Researcher: This site on ThiS, a thiamine biosynthesis protein from a Gammaproteobacteria bacterium, mixes greasy side chains with acidic ones. How can an antibody Fv cover the former without stranding the latter away from water?

The target is MLLKVNGDSVEIDDGSNIDELLDMLEIPKTKVAVELNGVVIPNSELLGKALKDQDILEIVRAIGGG

The starting design is VH: EVQLQQSGAELVRPGALVKLSCKASGFTSTLNASHWVKQRPEQGLELIGWIVTWLDLDIYDPKFQDKASITADTSSNTAYLQLSSLTSEDTAVYYCARSEFRSVGYWGQGTTLTVSS VL: DIKMTQSPSSMSASLGESVTITCKASRDIKNYLSWYQQKPWKSPKTLIYYANRLMDGVPSRFSGSGSGQDYSLTISSLESDDTATYYCLQTHSYTKTFGSGTKLELK

Predicted complex (target, then binder):
Amino acid sequence: MLLKVNGDSVEIDDGSNIDELLDMLEIPKTKVAVELNGVVIPNSELLGKALKDQDILEIVRAIGGG
Amino acid sequence: EVQLQQSGAELVRPGALVKLSCKASGFTSTLNASHWVKQRPEQGLELIGWIVTWLDLDIYDPKFQDKASITADTSSNTAYLQLSSLTSEDTAVYYCARSEFRSVGYWGQGTTLTVSS
Amino acid sequence: DIKMTQSPSSMSASLGESVTITCKASRDIKNYLSWYQQKPWKSPKTLIYYANRLMDGVPSRFSGSGSGQDYSLTISSLESDDTATYYCLQTHSYTKTFGSGTKLELK
């Protein structure tokens, strides 16, 4: 499936979740905040949050370290 | 063509500070992580750390936390490794590497650092 | 955090043989494992990523397999150019770990 991550196209396996995307991008999940399709996803919900084709993500550093 | 070009060899004295560079070209994605890897003579590969360049987020192996500082300049596609308080144990080849997909995919040619009294 | 046990540490083999190098992780790394080749005096070259996916330009006689904690690199139809040290790297946790290396020499 294809995603938009901070404006760039990213290809990932179908059925992937946000946790797997962050692993692929080599981002520690505790260090960032994630917005999925305009909705901020709490860190406690990142694990297992499913992604769909054409999902739009914005990933930013978390202030205060995550 | 994808290329990582590292800065030239360094000969320095103990206690000095050095900054190594790694310039990337030919990459199509800005969503990258640049890695620094140490290899002492006749030794294996040790990860120093990496930087998620588009987030300016640097991560270190605990062994190098007080030794290394990793930065990046996204406008020039260049990553940097700064090493402080140099000792003979810092004598090594330093590689930069850049991830693509789920692994470190591309490697620079290496920079030899010699710390000599 | 995650320990990588790579074996053997060294091996000798003849042209045309097949060899297998293994890496065992201390816990499930979910195929986040890559394989590298380093020839003497040269930088490492990525062979395999995500356990079994070949990098572009890598000959198909290199193959990766495994899952969970146990992973292998197989080199079939050995050529003299395959004399190198081989490393695995786990990238599942954000503390990444190289294996200790396997030095392959051809007789």
């Amino acid at each position: 499936m294809l995603l938009k991550v901070n404006g760039d196209s990213v290809e990932i396996d179908d059925g992937s979740n946000i946790d797997e995307l962050l692993d692929m991008l080599e981002i520690p999940k505790t260090k960032v905040a994630v917005e999925l399709n305009g909705v901020v996803i709490p860190n406690s919900e990142l694990l297992g949050k499913a992604l769909k084709d054409q999902d739009i993500l914005e990933i930013v550093r978390a202030i205060g370290g995550g | 063509e994808v290329q990582l070009q590292q800065s030239g060899a360094e000969l320095v004295r103990p206690g000095a500070l050095v900054k190594l560079s790694c310039k990337a070209s030919g990459f199509t994605s800005t969503l990258n992580a640049s890695h620094w890897v140490k290899q002492r003579p006749e030794q294996g590969l040790e990860l120093i750390g990496w930087i998620v360049t588009w987030l300016d987020l640097d991560i270190y192996d605990p062994k190098f936390q007080d030794k290394a500082s990793i930065t990046a300049d996204t406008s020039s596609n260049t990553a940097y490794l700064q090493l402080s308080s140099l000792t003979s144990e810092d004598t090594a080849v330093y590689y930069c590497a850049r991830s693509e997909f789920r692994s470190v995919g591309y490697w620079g040619q290496g920079t030899t650092l010699t710390v000599s009294s | 955090d995650i320990k990588m046990t790579q074996s053997p540490s060294s091996m000798s083999a003849s042209l045309g043989e097949s060899v297998t190098i293994t890496c065992k992780a201390s816990r499930d790394i979910k195929n986040y494992l890559s394989w590298y080749q380093q020839k003497p005096w040269k930088s490492p070259k990525t062979l395999i990523y995500y356990a079994n996916r070949l990098m572009d330009g890598v000959p198909s006689r290199f193959s990766g397999s495994g899952s969970g904690q146990d992973y292998s690199l197989t080199i079939s139809s050995l050529e003299s150019d395959d004399t190198a040290t081989y490393y695995c790297l786990q990238t599942h946790s954000y503390t990444k770990t190289f294996g200790s290396g396997t030095k392959l020499e051809l007789k």

Modeller: Every structure and outcome here comes from prediction, with no binding measured. Numbering runs sequentially along each chain; H: and L: mark heavy and light chain residues, and unprefixed residues are the target's.

At the start, E26 has hydrogen bonds from H:H35 and H:S99, another from H:W50 to its backbone, and a salt bridge with L:K96. CDR-H2 covers hydrophobic I27, P28 and I59.

Researcher: Does the mutant with H:L55→F and H:S99→R bind more or less avidly than the start?

Modeller: Less avidly, by prediction. In CDR-H2, phenylalanine keeps leucine's contacts and adds V32 and R61. In CDR-H3, arginine trades serine's hydrogen bond to E26 for a salt bridge with D23, while CDR-H1 loses V5 and D8. Either change could be responsible.

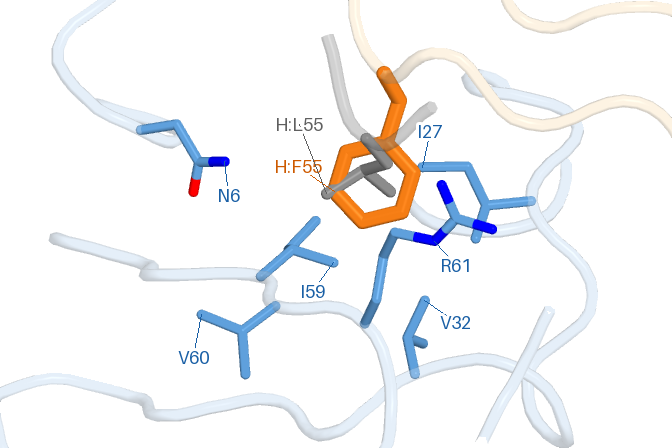
H:L55→F is shown near I27, V32, I59, V60 and R61, with the old side chain gray, the new one orange and target residues blue. These views use one predicted model apiece and draw its polar contacts as dashes; only those that persist from model to model count as bonds in the text.

Researcher: Is H:S99→E with L:Y50→S expected to enhance or reduce affinity?

Modeller: It is expected to reduce it greatly. A hydrogen bond donor to E26 becomes a neighbouring negative charge, so repulsion is the likely cause. Neither residue at L:50, in CDR-L2, makes steady contact.

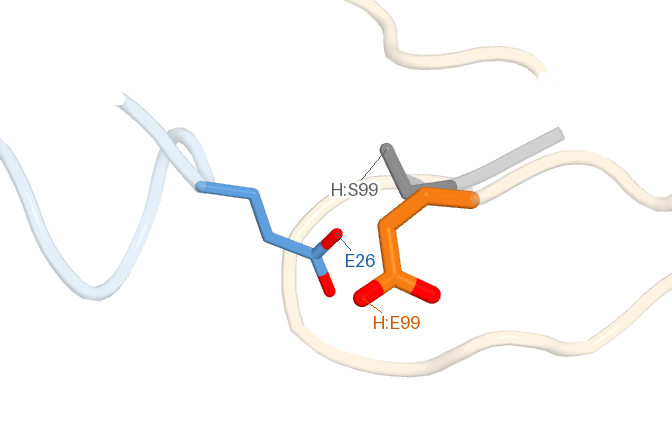
H:S99→E is shown beside E26.

Researcher: Could L:Y94→L cost the binder some grip?

Modeller: Yes, the modelled grip loosens. This CDR-L3 residue still rests against P28, but H:H35 and H:W50 lose their hydrogen bonds to E26, suggesting an indirect cost.

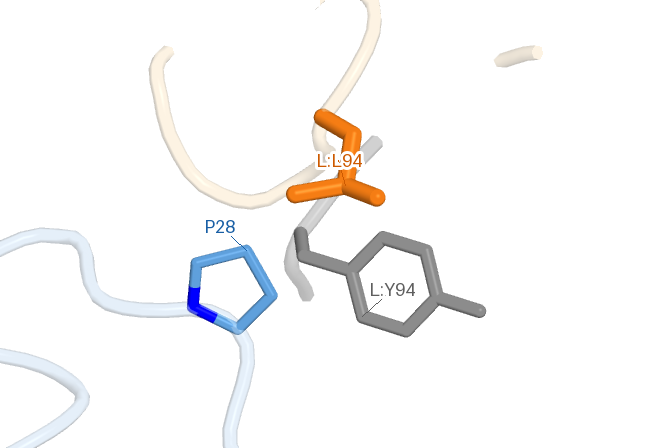
L:Y94→L is shown beside P28.

Researcher: Is H:F101→L with H:R102→Q an upgrade?

Modeller: Yes, a predicted upgrade, and it becomes the current lead. In CDR-H3, leucine settles against M24, which phenylalanine only grazes. Glutamine gives up arginine's salt bridge with D13, stays against M24 and adds a hydrogen bond between their backbones. A closer fit around M24 may outweigh the lost charge pair, though neither change is isolated.

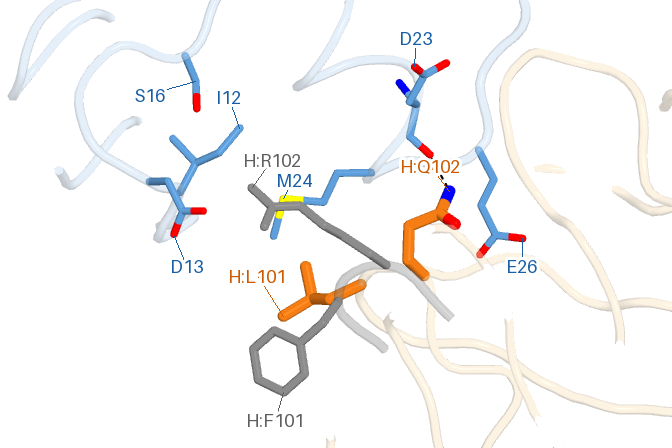
H:F101→L and H:R102→Q are shown with D13, D23, M24 and E26.

Researcher: Does H:L57→F affect binding?

Modeller: It seems to: predicted binding weakens sharply. The CDR-H2 ring adds P28 to leucine's contact with K31, but the binder shifts, and H:H35 and H:W50 lose their hydrogen bonds to E26. The ring may be too bulky here.

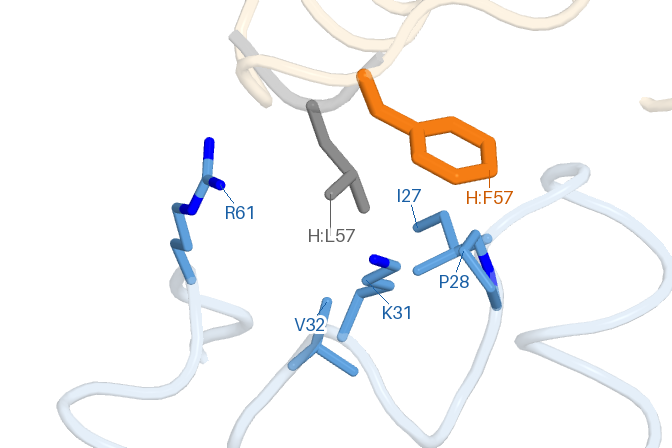
H:L57→F is shown with P28 and K31.

Researcher: Assess whether H:L31→N with H:W54→E damages binding.

Modeller: It does; predicted binding suffers badly. In the current lead, H:L31 in CDR-H1 touches D8 and L25, while H:W54 in CDR-H2 covers N6, L25, I27 and I59. The mutant cannot be placed reliably, so its contacts are unknown. Polar replacements plausibly suit this largely greasy patch poorly.

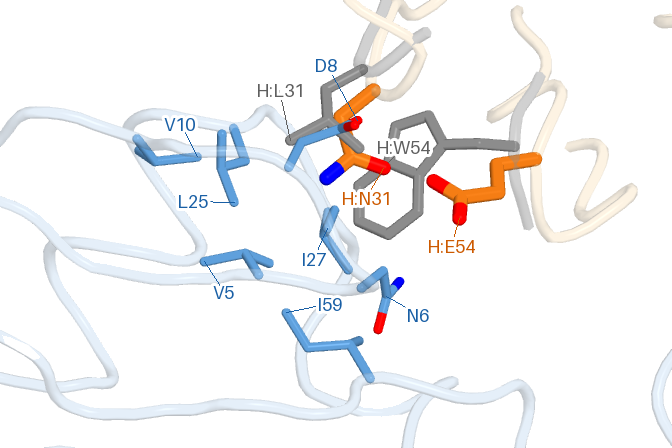
H:L31→N and H:W54→E are shown with N6, D8, L25, I27 and I59.

Researcher: Does H:L55→F with H:L101→Y bind more or less avidly than the current lead?

Modeller: Far less avidly, as modelled. Phenylalanine gains V32 and R61 but leaves I27. Tyrosine loses leucine's hold on M24, and the neighbouring backbone bond from H:Q102 disappears. Both mutants carrying H:L55→F fare worse, but each has a second change.

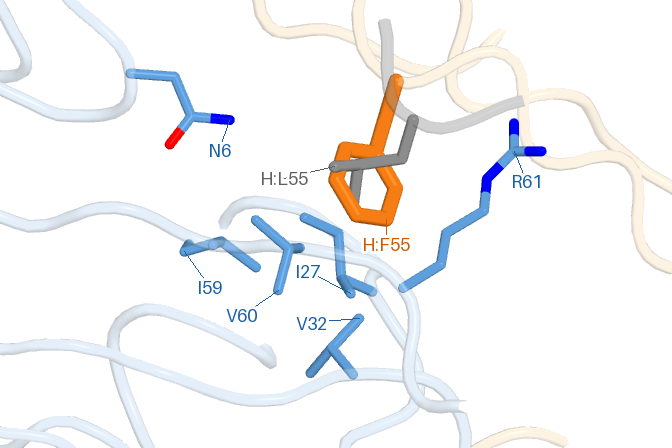
H:L55→F is shown with I27, V32, I59, V60 and R61.

Researcher: Should H:V52→F with H:L101→F enhance or reduce affinity?

Modeller: A reduction is expected. At H:52, in CDR-H2, the ring keeps valine's contact with I27 and reaches E26, which loses its bonds from H:H35 and H:W50, perhaps through crowding. H:F101 also lacks steady contact with M24.

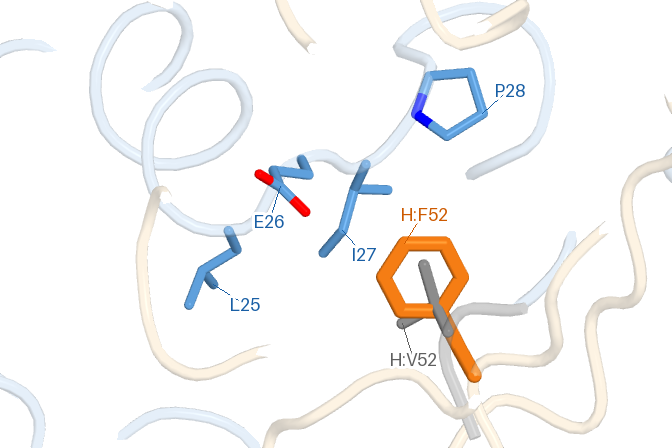
H:V52→F is shown with E26 and I27.

Researcher: Could H:D56→N with H:I59→L loosen the grip?

Modeller: No, the predicted grip stays about the same, and the current lead stands. In CDR-H2, H:56 keeps its backbone hydrogen bond to R61, which needs no particular side chain. Leucine preserves the P28 contact and adds K31, without evident benefit.

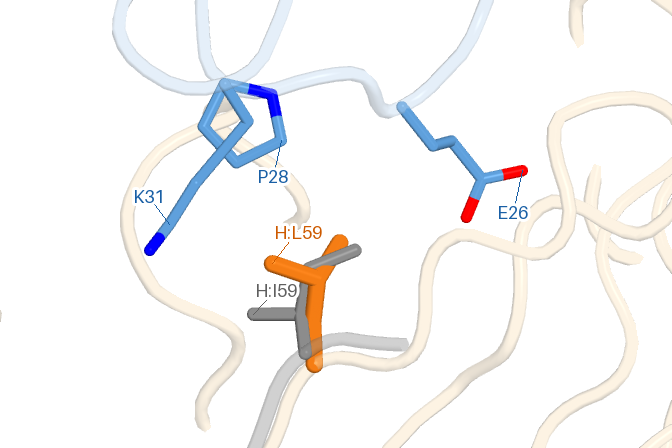
H:I59→L is shown with E26, P28 and K31.

Researcher: Is H:L31→V with H:L101→F an upgrade?

Modeller: No, a predicted downgrade. The shorter valine keeps D8 but no longer reaches L25. Phenylalanine this time touches V10 and L25 as well as M24, so broader contact there does not guarantee a better design.

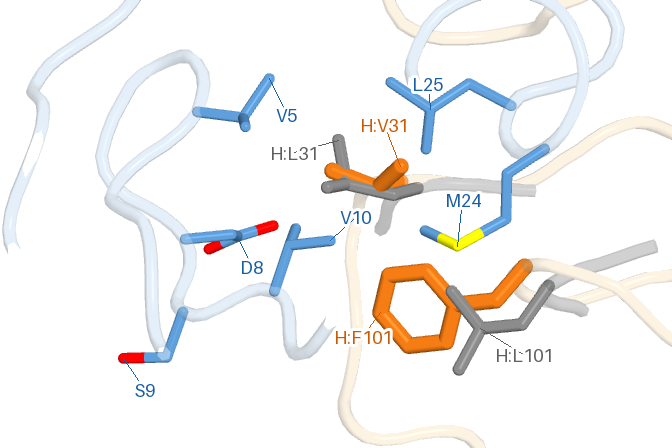
H:L31→V and H:L101→F are shown with D8, V10, M24 and L25.

Researcher: Tell me whether H:I59→F affects binding.

Modeller: It doesn't appear to in the prediction, so isoleucine stays. Both residues lie against P28. The bonds from H:H35 and H:W50 to E26 vanish, while H:T30 gains a backbone bond to D8 and H:L101 reaches V10, which may compensate.

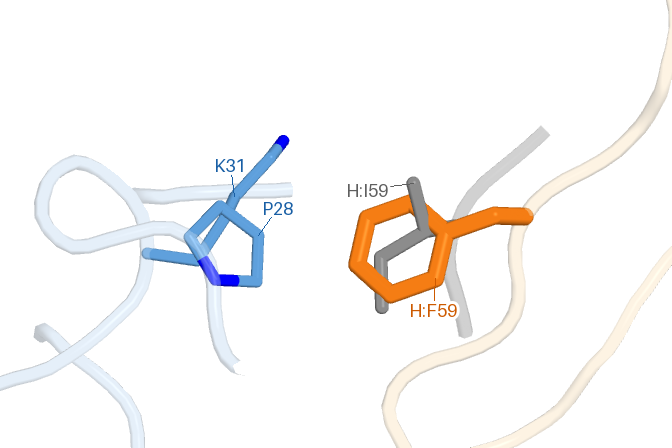
H:I59→F is shown with P28 and K31.

Researcher: Does L:H92→F damage binding?

Modeller: It does; computed binding suffers greatly. This CDR-L3 histidine only brushes D23, and phenylalanine finds no lasting partner, so local contacts explain little. Elsewhere, hydrogen bonds to the backbones of E26 and M24 disappear, suggesting a wider disturbance.

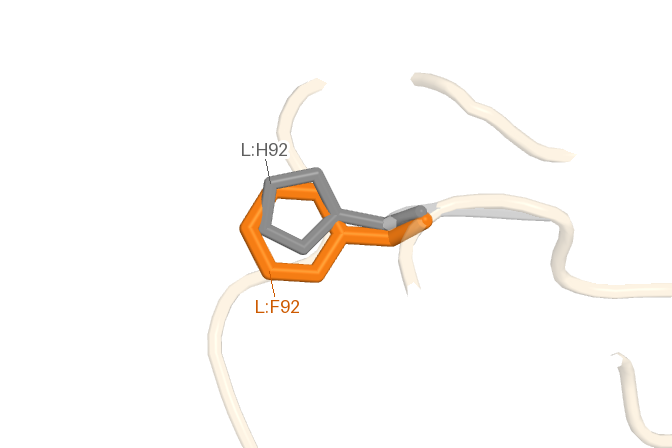
L:H92→F is shown with the old binder laid onto the new pose and no target residue near enough to draw.

Researcher: Does H:A33→W with H:L101→W bind more or less avidly?

Modeller: Less avidly, by prediction. In CDR-H1, alanine touches E26; tryptophan also touches L25 and bonds to its backbone. H:W101 spreads from M24 to V10 and L25. Yet E26 loses its bonds from H:H35 and H:W50, and H:V52 leaves I27, so the added bulk may displace useful contacts.

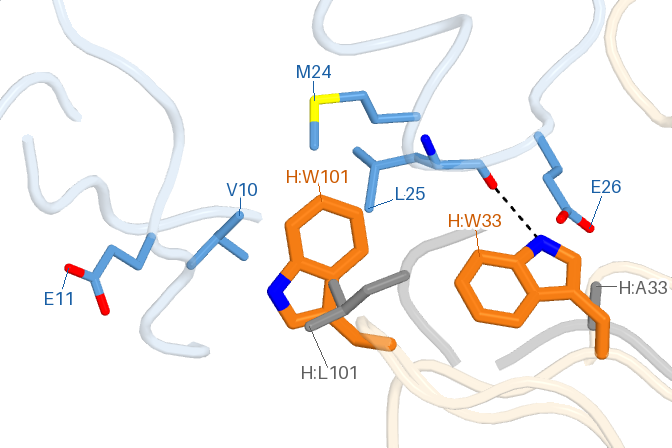
H:A33→W and H:L101→W are shown with V10, M24, L25 and E26.

Researcher: Is L:Y94→N expected to enhance or reduce affinity?

Modeller: It is expected to enhance it, and this mutant becomes the current lead. Asparagine touches P28, as tyrosine and leucine do, so the contacts do not explain the gain. Unlike leucine, it leaves the hydrogen bonds around E26 intact.

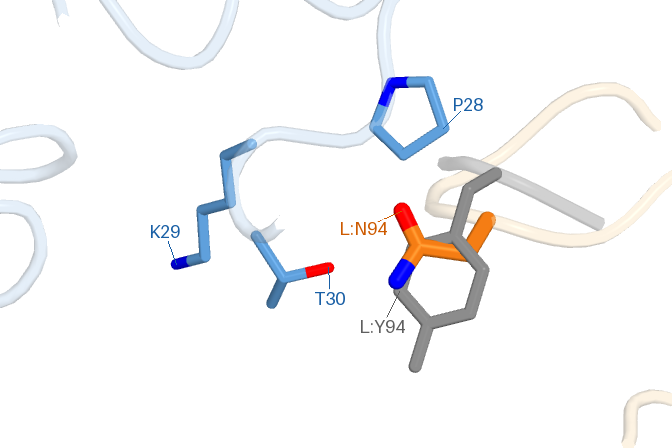
L:Y94→N is shown with P28, K29 and T30.

Researcher: Could H:A33→G with H:D56→N cost some grip?

Modeller: Yes, the modelled grip loosens greatly. Glycine removes the methyl group lying against E26 and makes the backbone more flexible. H:N56 keeps the bond to R61 and is tolerated in its earlier pairing, so glycine is the likelier cause.

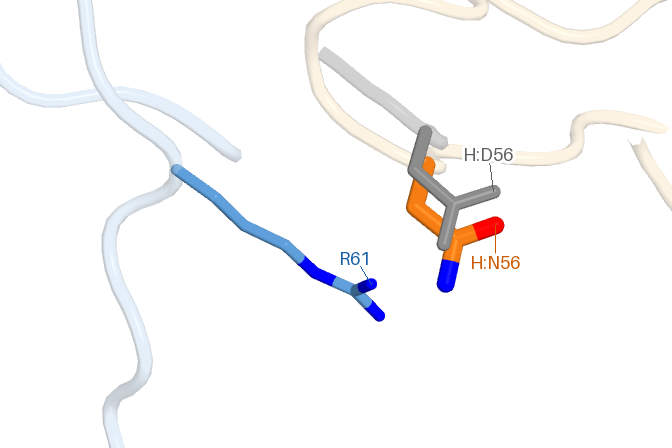
H:D56→N is shown beside R61.

Researcher: Is H:S34→I with H:D56→Y an upgrade?

Modeller: Yes, a predicted upgrade, and both changes join the current lead. H:34, in CDR-H1, has no steady target contact either way, and tyrosine retains the backbone bond to R61. Elsewhere H:L101 gains V10 and L25 and L:Y32 gains M24, while H:L31 leaves L25. The benefit may be indirect repacking, and neither change can claim it alone.

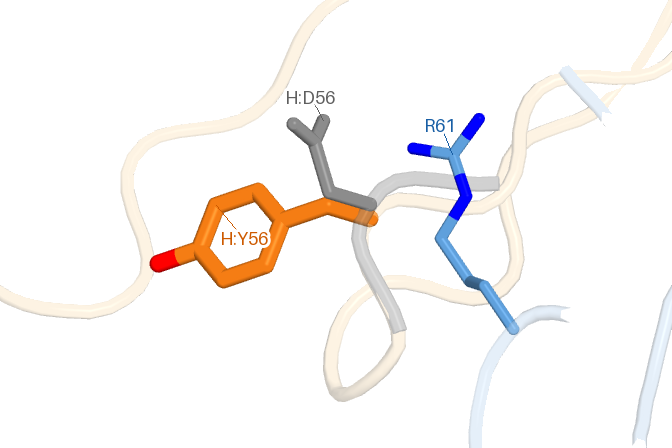
H:D56→Y is shown beside R61.

Researcher: Does H:W54→F affect binding?

Modeller: Not appreciably in the prediction, so tryptophan stays. The smaller ring keeps N6 but loses V5, L25 and I27, while H:T30 gains a backbone bond to D8. Tryptophan's full reach seems dispensable.

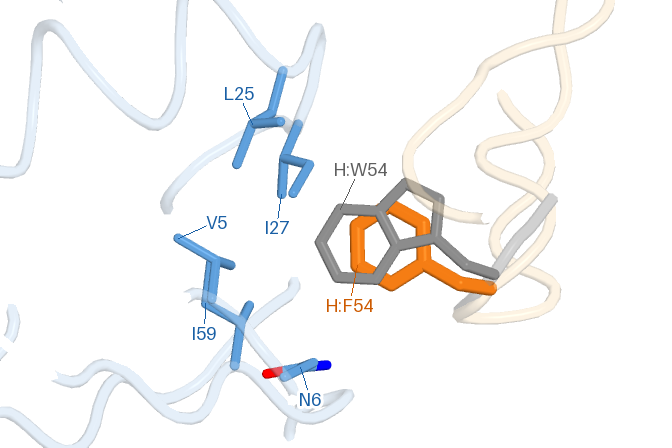
H:W54→F is shown with V5, N6, L25 and I27.

Researcher: Which design is best overall?

Modeller: The one carrying H:S34→I, H:D56→Y, H:F101→L, H:R102→Q and L:Y94→N. It is predicted to bind far better than the start, with a confidently modelled interface.

Its sequence is VH: EVQLQQSGAELVRPGALVKLSCKASGFTSTLNAIHWVKQRPEQGLELIGWIVTWLYLDIYDPKFQDKASITADTSSNTAYLQLSSLTSEDTAVYYCARSELQSVGYWGQGTTLTVSS VL: DIKMTQSPSSMSASLGESVTITCKASRDIKNYLSWYQQKPWKSPKTLIYYANRLMDGVPSRFSGSGSGQDYSLTISSLESDDTATYYCLQTHSNTKTFGSGTKLELK

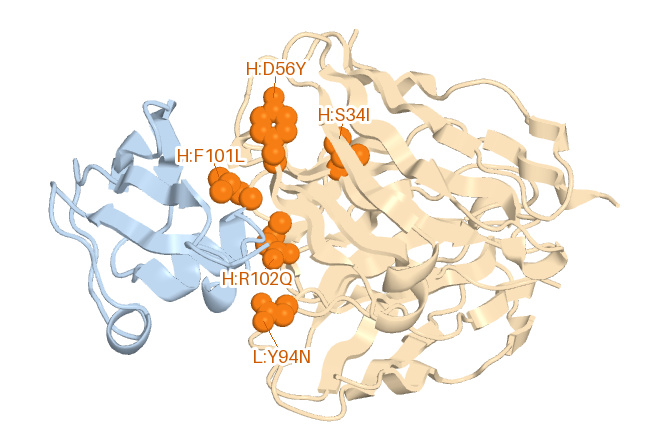
The final complex is shown with the target pale blue, the binder pale orange and side chains that differ from the start as orange spheres.

Researcher: What does this target want from a binder?

Modeller: The predictions favor polar partners for E26, supplied by H:H35, H:W50, H:S99 and L:K96, with alanine at H:33. Around them, they favor aliphatic side chains: H:L31 on V5, H:V52 and H:L55 on I27, H:L57 on K31, and H:L101 on M24, beside the backbone bond from H:Q102. Asparagine is the best residue tried at L:94, and H:I34 with H:Y56 helps as a pair. H:54 accepts either aromatic tried, and H:59 tolerates other hydrophobic residues against P28.

They disfavor phenylalanine at H:57 or L:92 and leucine at L:94. Less certainly, since these come from paired changes, they argue against charge at H:99, polar replacements at H:31 and H:54, glycine or tryptophan at H:33, and aromatics at H:52, H:55 or H:101. Extra contact seldom pays when it costs the hydrogen bonds around E26 and M24.